The binder covers a helical face of HptB, a histidine phosphotransfer protein from Marinagarivorans. Two stretches of the target chain form this surface, with hydrophobic side chains set among acids, amides and serines. The binder is a nanobody of 112 residues.

Target sequence: MESVNLGVLAELKELLAEGFEVLVERFILDGQARIDKMQEALSAGSAEVLYAEAHGLKGSSRNVGANLLADYCGQLEAMGHAQNLAGAEPIFSAVVKEFSAVCQALQDFSVA

Starting nanobody: EVQLVESGGGLVQAGGSLRLSCVASGITSISSWMAWYRQPPGNERDWVATIGKGYIVYADSVKGRFTVSRDNAKNTLYLQMNSLEPEDTATYYCWDLRRKIWGQGTLVTVSS

A model of the two together, with the target as the first chain:
Amino acid sequence: MESVNLGVLAELKELLAEGFEVLVERFILDGQARIDKMQEALSAGSAEVLYAEAHGLKGSSRNVGANLLADYCGQLEAMGHAQNLAGAEPIFSAVVKEFSAVCQALQDFSVA
Amino acid sequence: EVQLVESGGGLVQAGGSLRLSCVASGITSISSWMAWYRQPPGNERDWVATIGKGYIVYADSVKGRFTVSRDNAKNTLYLQMNSLEPEDTATYYCWDLRRKIWGQGTLVTVSS
């Protein structure tokens, strides 16, 4: 599965022109902040914070065509909603790995 | 201008160790989000690890053998590589996700 839907990116780049790079930069900055807060939430046992941050990154991921990342975020979101964080660590690790892959794909697409 | 320079690569026999450095210049402190990637000969870049704010996540293939650390006073990110295997042979890159800059890479060759 591709980390990012290239068709979505092509449509966004055509629509936004120079604004596409701003979208990519905002996605990266906002995503980093949300993931940091997810880790803090896991360490503190805060299901409410995990829910909110995972929900936010899920939406941002879908907007850039990052469906696998959105799926991992949706799993953390569901765990936060259920107030049951058992087993969240491997899913959080998958989010970090997939977010890194998404950022690389976005950067590569911007250069191409 | 921000630049990343990797060093510490070389030829090592299987089972050996190497410590890679990634020195950042042109900034007062390295980004809180940094990553290590590697590119085996003739292959795509593979994710190795990401260091975020207060945590580190590793690829399964290096977990337990590689350790990321940083020295903010020296603007340096480290990768300690132990129990090296021939499949660890690659050019290793550090990546500043926020600034979207890669280092030039340092070659690690692990002989059997």

Numbering runs sequentially along each chain and follows no antibody scheme. The structures and every effect on binding are computed predictions, not measurements.

At the start, Trp33 in the binder's CDR1 and Lys53 and Tyr55 in CDR2 all hydrogen-bond to target Asp36. Binder Thr50 and Val57 lie against target Val96. In CDR3, Trp95 and Lys100 meet target Gln107, while Leu97 rests on target Ser100 and Arg98 on target Leu29.

## Trial 1: Positions 50, 55 and 97

Thr50Val, Tyr55Lys and Leu97Asn together are expected to reduce affinity sharply. Valine lacks the hydroxyl that bonds to target Ser100, and lysine lacks the ring that lies against target Gln39 and Phe92. The variant cannot be placed reliably, so its new contacts are unknown.

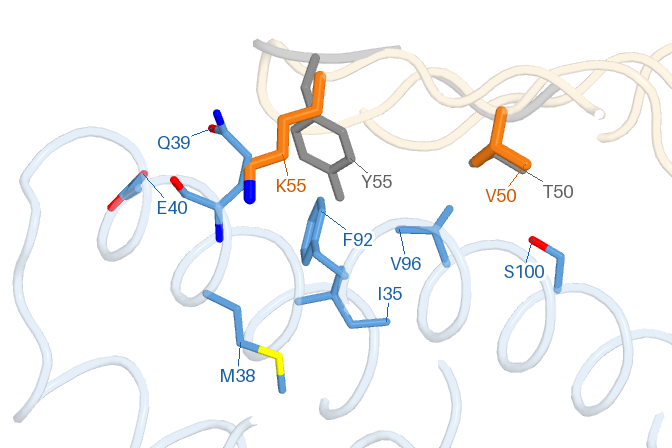
Tyr55Lys and Thr50Val overlaid on the earlier pose, with old side chains gray, new ones orange and target residues, including Gln39, Phe92 and Val96, blue. Each close-up shows one of several predicted models, with close polar atoms joined by dashes; the discussion ignores those that don't recur across predictions.

## Trial 2: Positions 33 and 52

Trp33Lys with Gly52Asn makes a much poorer predicted binder, with no dependable pose. The original indole covers target Gln32, Ile35, Asp36 and Phe99. Lysine probably covers that patch less well, and asparagine may crowd the spot where glycine just grazes Asp36.

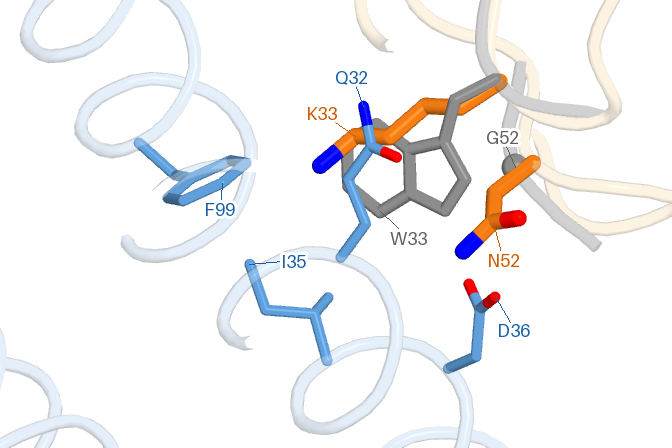
Trp33Lys and Gly52Asn on the earlier pose, beside target Gln32, Ile35 and Asp36.

## Trial 3: Positions 33, 53 and 55

Combining Trp33Gln, Lys53Pro and Tyr55Phe greatly reduces expected affinity and leaves the placement uncertain. All the binder's hydrogen-bond partners for target Asp36 change at once. Proline has no backbone NH and phenylalanine no hydroxyl, so the carboxylate may be left short of donors.

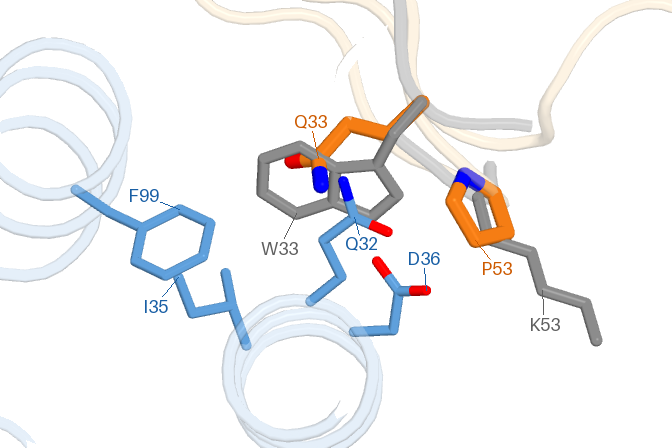
Trp33Gln and Lys53Pro on the earlier pose, near target Gln32 and Asp36.

## Trial 4: Positions 33 and 55

With Trp33Arg and Tyr55Met, the nanobody is a far poorer predicted binder. Both aromatic rings beside target Asp36 are gone. Arginine could in principle pair with that acid, but no credible complex emerges to support the idea.

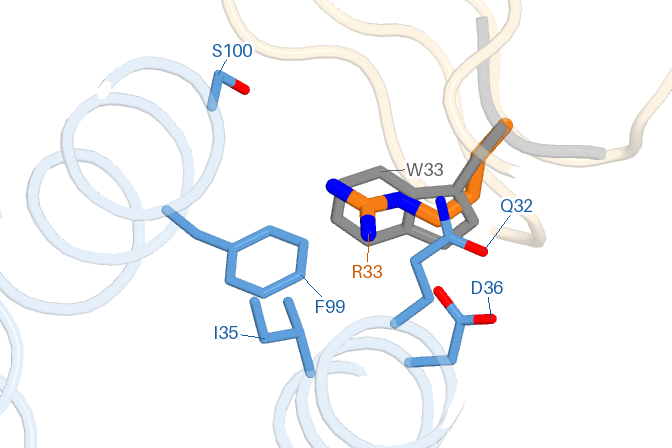
Trp33Arg on the earlier pose, with target Ile35, Asp36 and Phe99.

## Trial 5: Positions 33 and 53

The replacements Trp33Glu and Lys53Arg are expected to reduce affinity severely. Glutamate would put a negative charge where the indole donates a hydrogen bond to target Asp36. Repulsion is plausible, although the pose is too uncertain to show it.

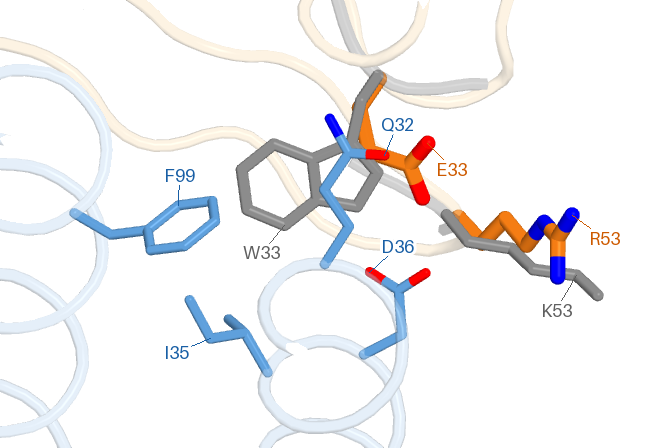
Trp33Glu and Lys53Arg on the earlier pose, around target Gln32 and Asp36.

## Trial 6: Positions 55 and 97

Tyr55Leu plus Leu97Ala gives a much poorer predicted binder that finds no clear position on the target. Leucine cannot keep tyrosine's bond to target Asp36, and alanine offers less surface to target Ser100. The starting design is still the running best.

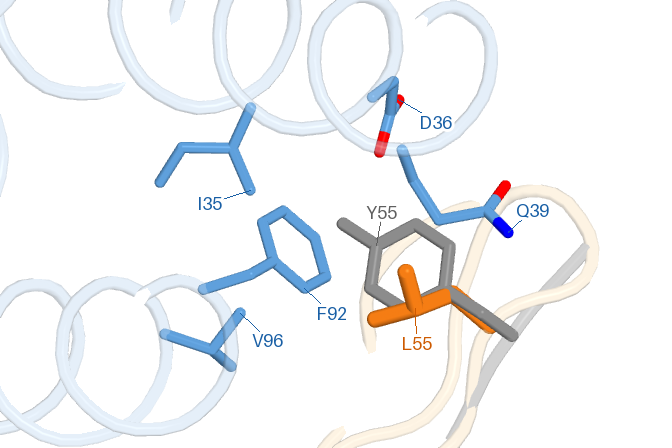
Tyr55Leu on the earlier pose, facing target Asp36, Gln39 and Phe92.

## Trial 7: Positions 53 and 100

Lys53Arg and Lys100Gln are expected to enhance affinity, and both carry forward into the running best. Binder Gln100 keeps lysine's contacts with target Ile28 and Gln107, including the backbone hydrogen bond to the latter. Arg53 still touches target Asp36 but loses the backbone bond. Framework Trp102 gains a hydrogen bond to target Gln107, which may help, though neither replacement can be credited alone.

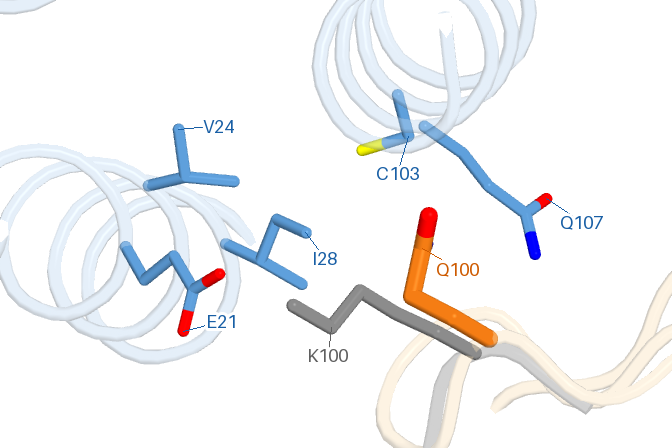
Lys100Gln among target Glu21, Ile28 and Gln107.

## Trial 8: Positions 50 and 53

Thr50Gly with Arg53Asn brings a large drop in predicted affinity. Asn53 stays against target Asp36, and binder Tyr55 picks up target Ile35. Glycine, however, gives up both threonine's contact with target Val96 and its bond to target Ser100, which seems the likelier cost.

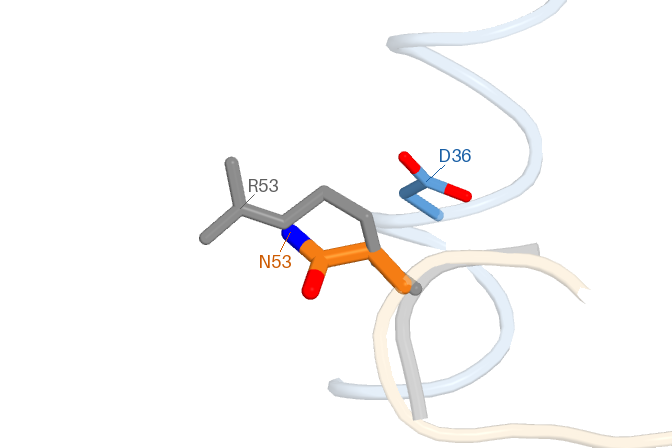
Arg53Asn next to target Asp36.

## Trial 9: Positions 33, 55 and 97

The variant carrying Trp33Tyr, Tyr55Phe and Leu97Pro is a far poorer predicted binder. It also sits differently: Tyr33 meets target Leu12, Leu15 and Leu16, Phe55 meets target Leu16, Leu23 and Asn63, and Pro97 touches target Leu15. Keeping rings at positions 33 and 55 is not enough to hold the original site in this combination.

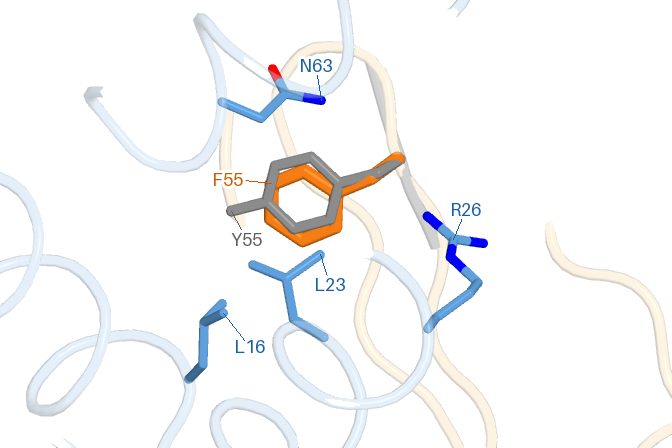
Tyr55Phe near target Leu16, Leu23 and Asn63, with the old binder superposed on the new pose.

## Trial 10: Positions 95 and 100

Trp95Leu and Gln100His are expected to reduce affinity greatly, and no trustworthy pose results. Binder Trp95 lies across target Cys103 and Gln104 and bonds to Gln107. Leucine is smaller and has no side-chain donor, while histidine changes another partner of the same Gln107.

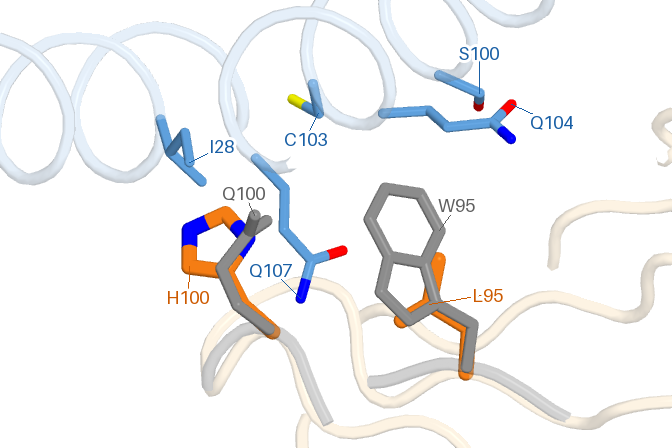
Trp95Leu and Gln100His on the earlier pose, by target Ile28, Cys103 and Gln107.

## Trial 11: Positions 50 and 55

Pairing Thr50Val with Tyr55His yields a much poorer predicted binder whose placement is unresolved. Valine keeps threonine's shape without its bond to target Ser100, and histidine may fall short of target Asp36. Either change could be responsible.

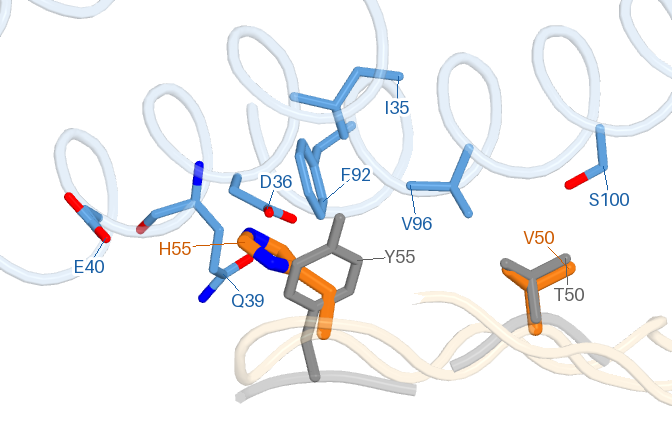
Tyr55His and Thr50Val on the earlier pose, with target Asp36, Val96 and Ser100.

## Trial 12: Positions 33, 55 and 100

Trp33Gln, Tyr55Trp and Gln100Arg together are expected to enhance affinity greatly. All three join Arg53 in the running best.

Binder Gln33 gives up the broad indole contact but hydrogen-bonds to both target Asp36 and the backbone of target Gln32. Trp55 keeps a bond to Asp36 and lies on target Ile35, Gln39 and Val96, so Ile35 stays covered. Arg100 forms a new salt bridge with target Glu21, runs along target Ile28 and Cys103, and bonds to Gln107.

The neighbors adjust too. Target Ser100 now bonds to binder Tyr37 and Trp95 instead of Thr50, and Trp95 releases target Gln107. Arg53 meets target Asp36 through a backbone bond alone. Trp33Gln was also part of the poor variant in trial 3, so its value may depend on its company.

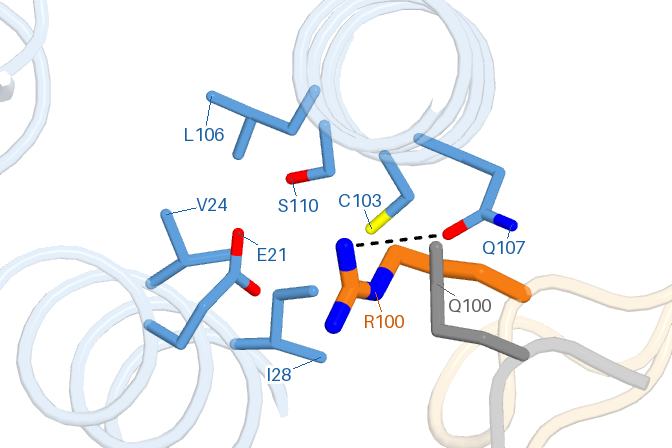
Gln100Arg with target Glu21, Ile28, Cys103 and Gln107.

## Trial 13: Positions 53, 98 and 100

Arg53Leu, Arg98Tyr and Arg100Asn make a far poorer predicted binder. The short Asn100 touches only target Gln107, losing the salt bridge, and binder Tyr37 and Trp95 lose their bonds to target Ser100. Tyr98 adds a hydrogen bond to target Glu25 and Leu53 rests on target Asp36, apparently without compensating. Removing three positive charges near these acids may also hurt.

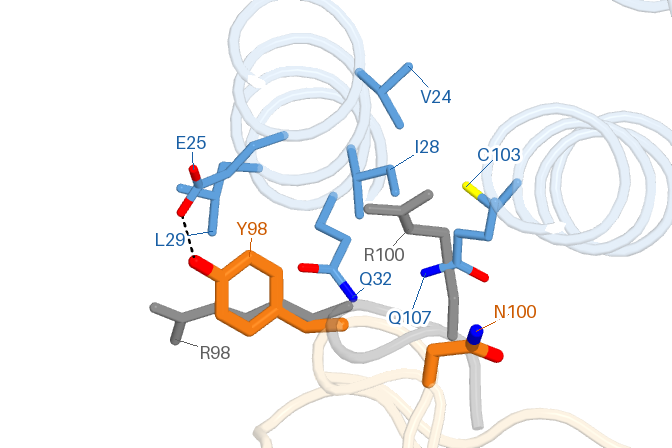
Arg100Asn and Arg98Tyr beside target Glu25, Leu29 and Gln107.

## Trial 14: Positions 33, 55 and 100

Gln33Trp, Trp55Tyr and Arg100Lys restore the starting residues at these sites and are expected to reduce affinity sharply. Their original contacts return, while the bridge to target Glu21 and the contact between binder Val57 and target Phe92 disappear. Only Arg53 now differs from the start, so it cannot by itself account for the running best's advantage.

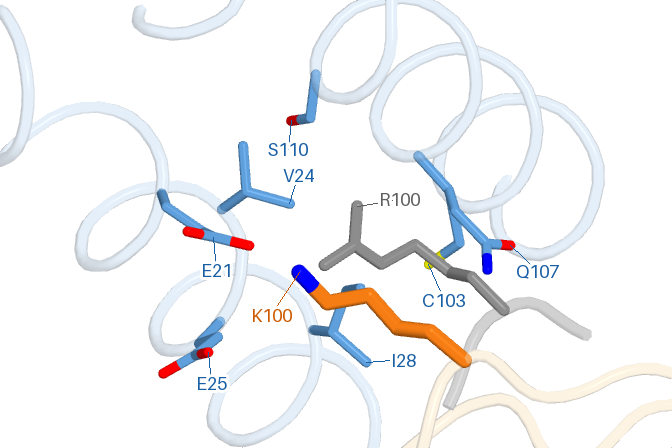
Arg100Lys near target Glu21, Ile28 and Gln107.

## Trial 15: Positions 55 and 56

Trp55Phe with Ile56Thr gives a poorer predicted binder. Phenylalanine still covers target Ile35, Gln39 and Val96 and adds Phe92, but cannot donate to Asp36. Binder Gln33 and Arg53 lose their bonds to that acid as well. Position 56 makes no lasting target contact in either form, which points toward the indole NH without isolating it.

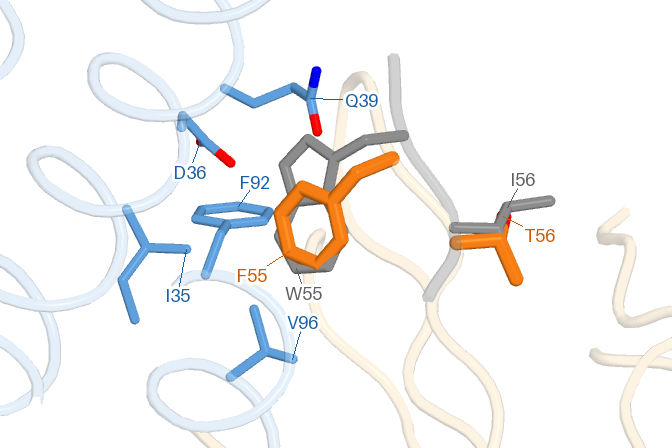
Trp55Phe and Ile56Thr with target Ile35, Asp36 and Phe92.

## Trial 16: Positions 97 and 100

After Leu97Tyr and Arg100Tyr, expected affinity falls steeply and the binder has no reliable pose. Tyrosine cannot replace arginine's salt bridge to target Glu21, and a ring may fit badly where leucine lies against target Phe99 and Ser100.

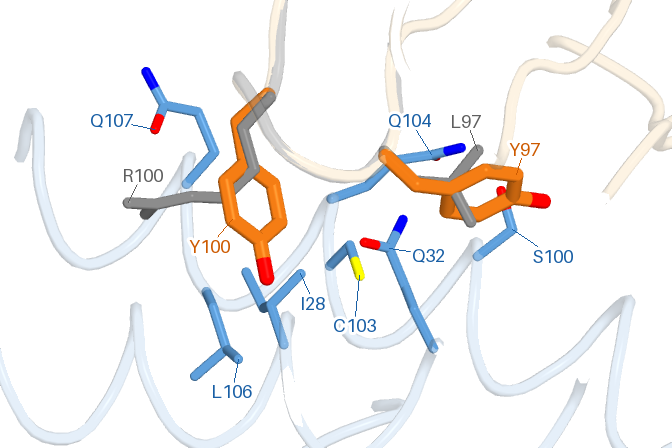
Arg100Tyr and Leu97Tyr on the earlier pose, near target Ile28, Ser100 and Gln107.

## Trial 17: Positions 54 and 95

Gly54Phe and Trp95Phe produce a much poorer predicted binder. Phe95 keeps no stable contact, whereas tryptophan engaged target Ser100, Cys103 and Gln104. Phe54 only brushes target Arg34, and binder Arg53 loses its bond to target Asp36. Bulk in place of glycine may disturb CDR2, adding to the loss of the indole.

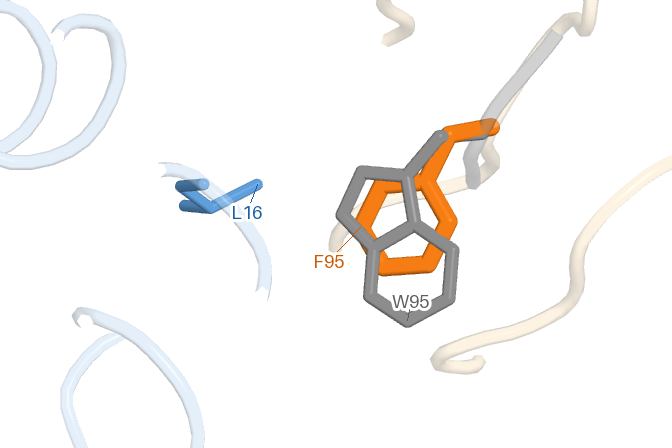
Trp95Phe and target Leu16, with the old binder superposed on the new pose.

## Trial 18: Positions 97 and 98

Leu97Met plus Arg98Gly is expected to reduce affinity. Methionine keeps target Ser100 but loses Phe99, and glycine only skims target Ile28, Leu29 and Gln32. Binder Trp95 shifts its hydrogen bond from target Ser100 to Gln107, and Arg100 leaves target Cys103, suggesting a less snug CDR3.

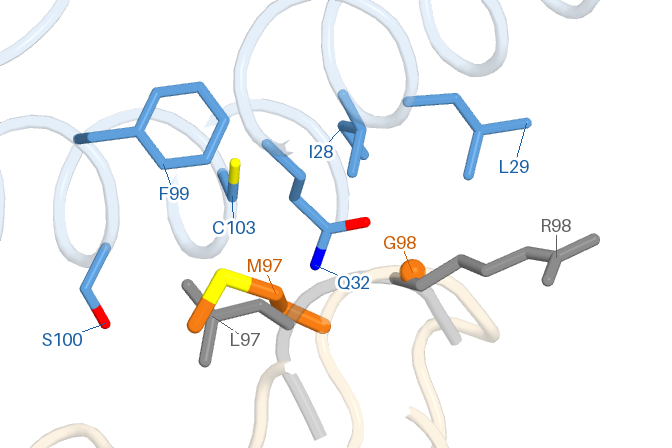
Leu97Met and Arg98Gly facing target Leu29, Phe99 and Ser100.

## Trial 19: Positions 53 and 98

With Arg53Val and Arg98Thr, the design is a far poorer predicted binder. Val53 retains the backbone bond to target Asp36, and Thr98 trades contact with target Leu29 for a bond to Gln32. Binder Trp95 and Arg100 lose their bonds to target Ser100 and Gln107, respectively. These modest shifts do not fully explain so large a drop; lost positive charge may contribute.

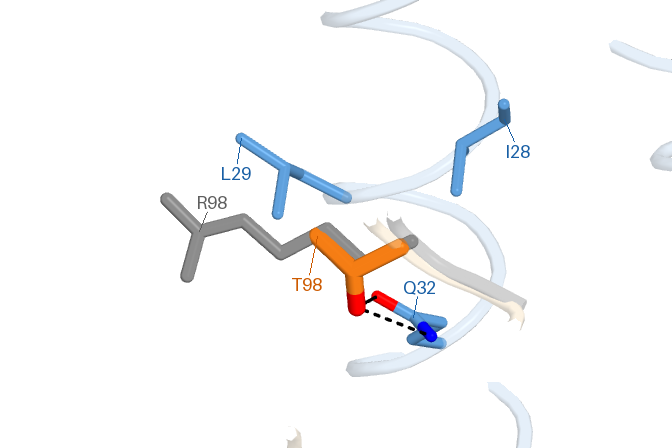
Arg98Thr beside target Ile28, Leu29 and Gln32.

## The resulting design

The best design overall comes from trial 12. It differs from the start by Trp33Gln, Lys53Arg, Tyr55Trp and Lys100Arg, and is a far better predicted binder with a confidently modelled interface.

Final nanobody: EVQLVESGGGLVQAGGSLRLSCVASGITSISSQMAWYRQPPGNERDWVATIGRGWIVYADSVKGRFTVSRDNAKNTLYLQMNSLEPEDTATYYCWDLRRRIWGQGTLVTVSS

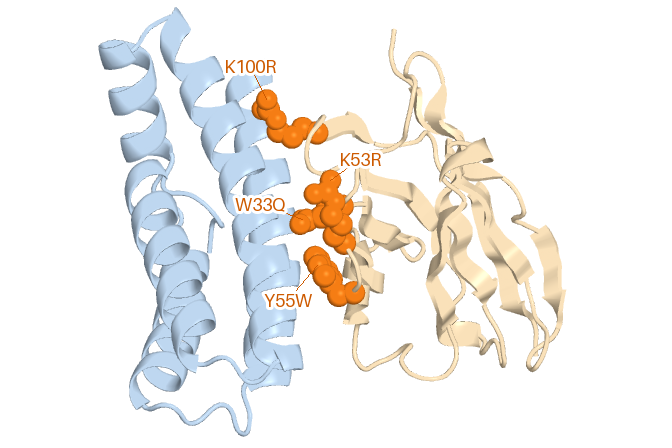
The whole final complex, with the target pale blue, the binder pale orange and side chains that differ from the start as orange spheres.

## What this surface favors

The predictions favor surrounding target Asp36 with hydrogen bonds while covering the hydrophobic residues beside it. Binder Gln33, the backbone at position 53 and Trp55 supply the bonds, and the Trp55 indole also covers target Ile35 and Val96. At the other end of the site, they favor a long, positive side chain at binder position 100, where arginine lies along target Ile28 and reaches Glu21. Gln33, Trp55 and Arg100 are supported as a set, since none was tried alone.

In the middle, the favored design keeps Trp95 and framework Tyr37 against target Ser100 and Gln104. The smaller side chains of binder Thr50, Val57 and Leu97 fill in around target Phe92, Val96 and Phe99, and arginines remain at binder positions 53 and 98.

Every trial changed several residues, so the cautions are inferences. The predictions argue against removing donors around target Asp36 or placing an acid beside it. In the binder, they also disfavor shrinking Trp95, cutting Thr50 or Arg98 back to glycine, and exchanging the interface arginines of the final design for neutral side chains.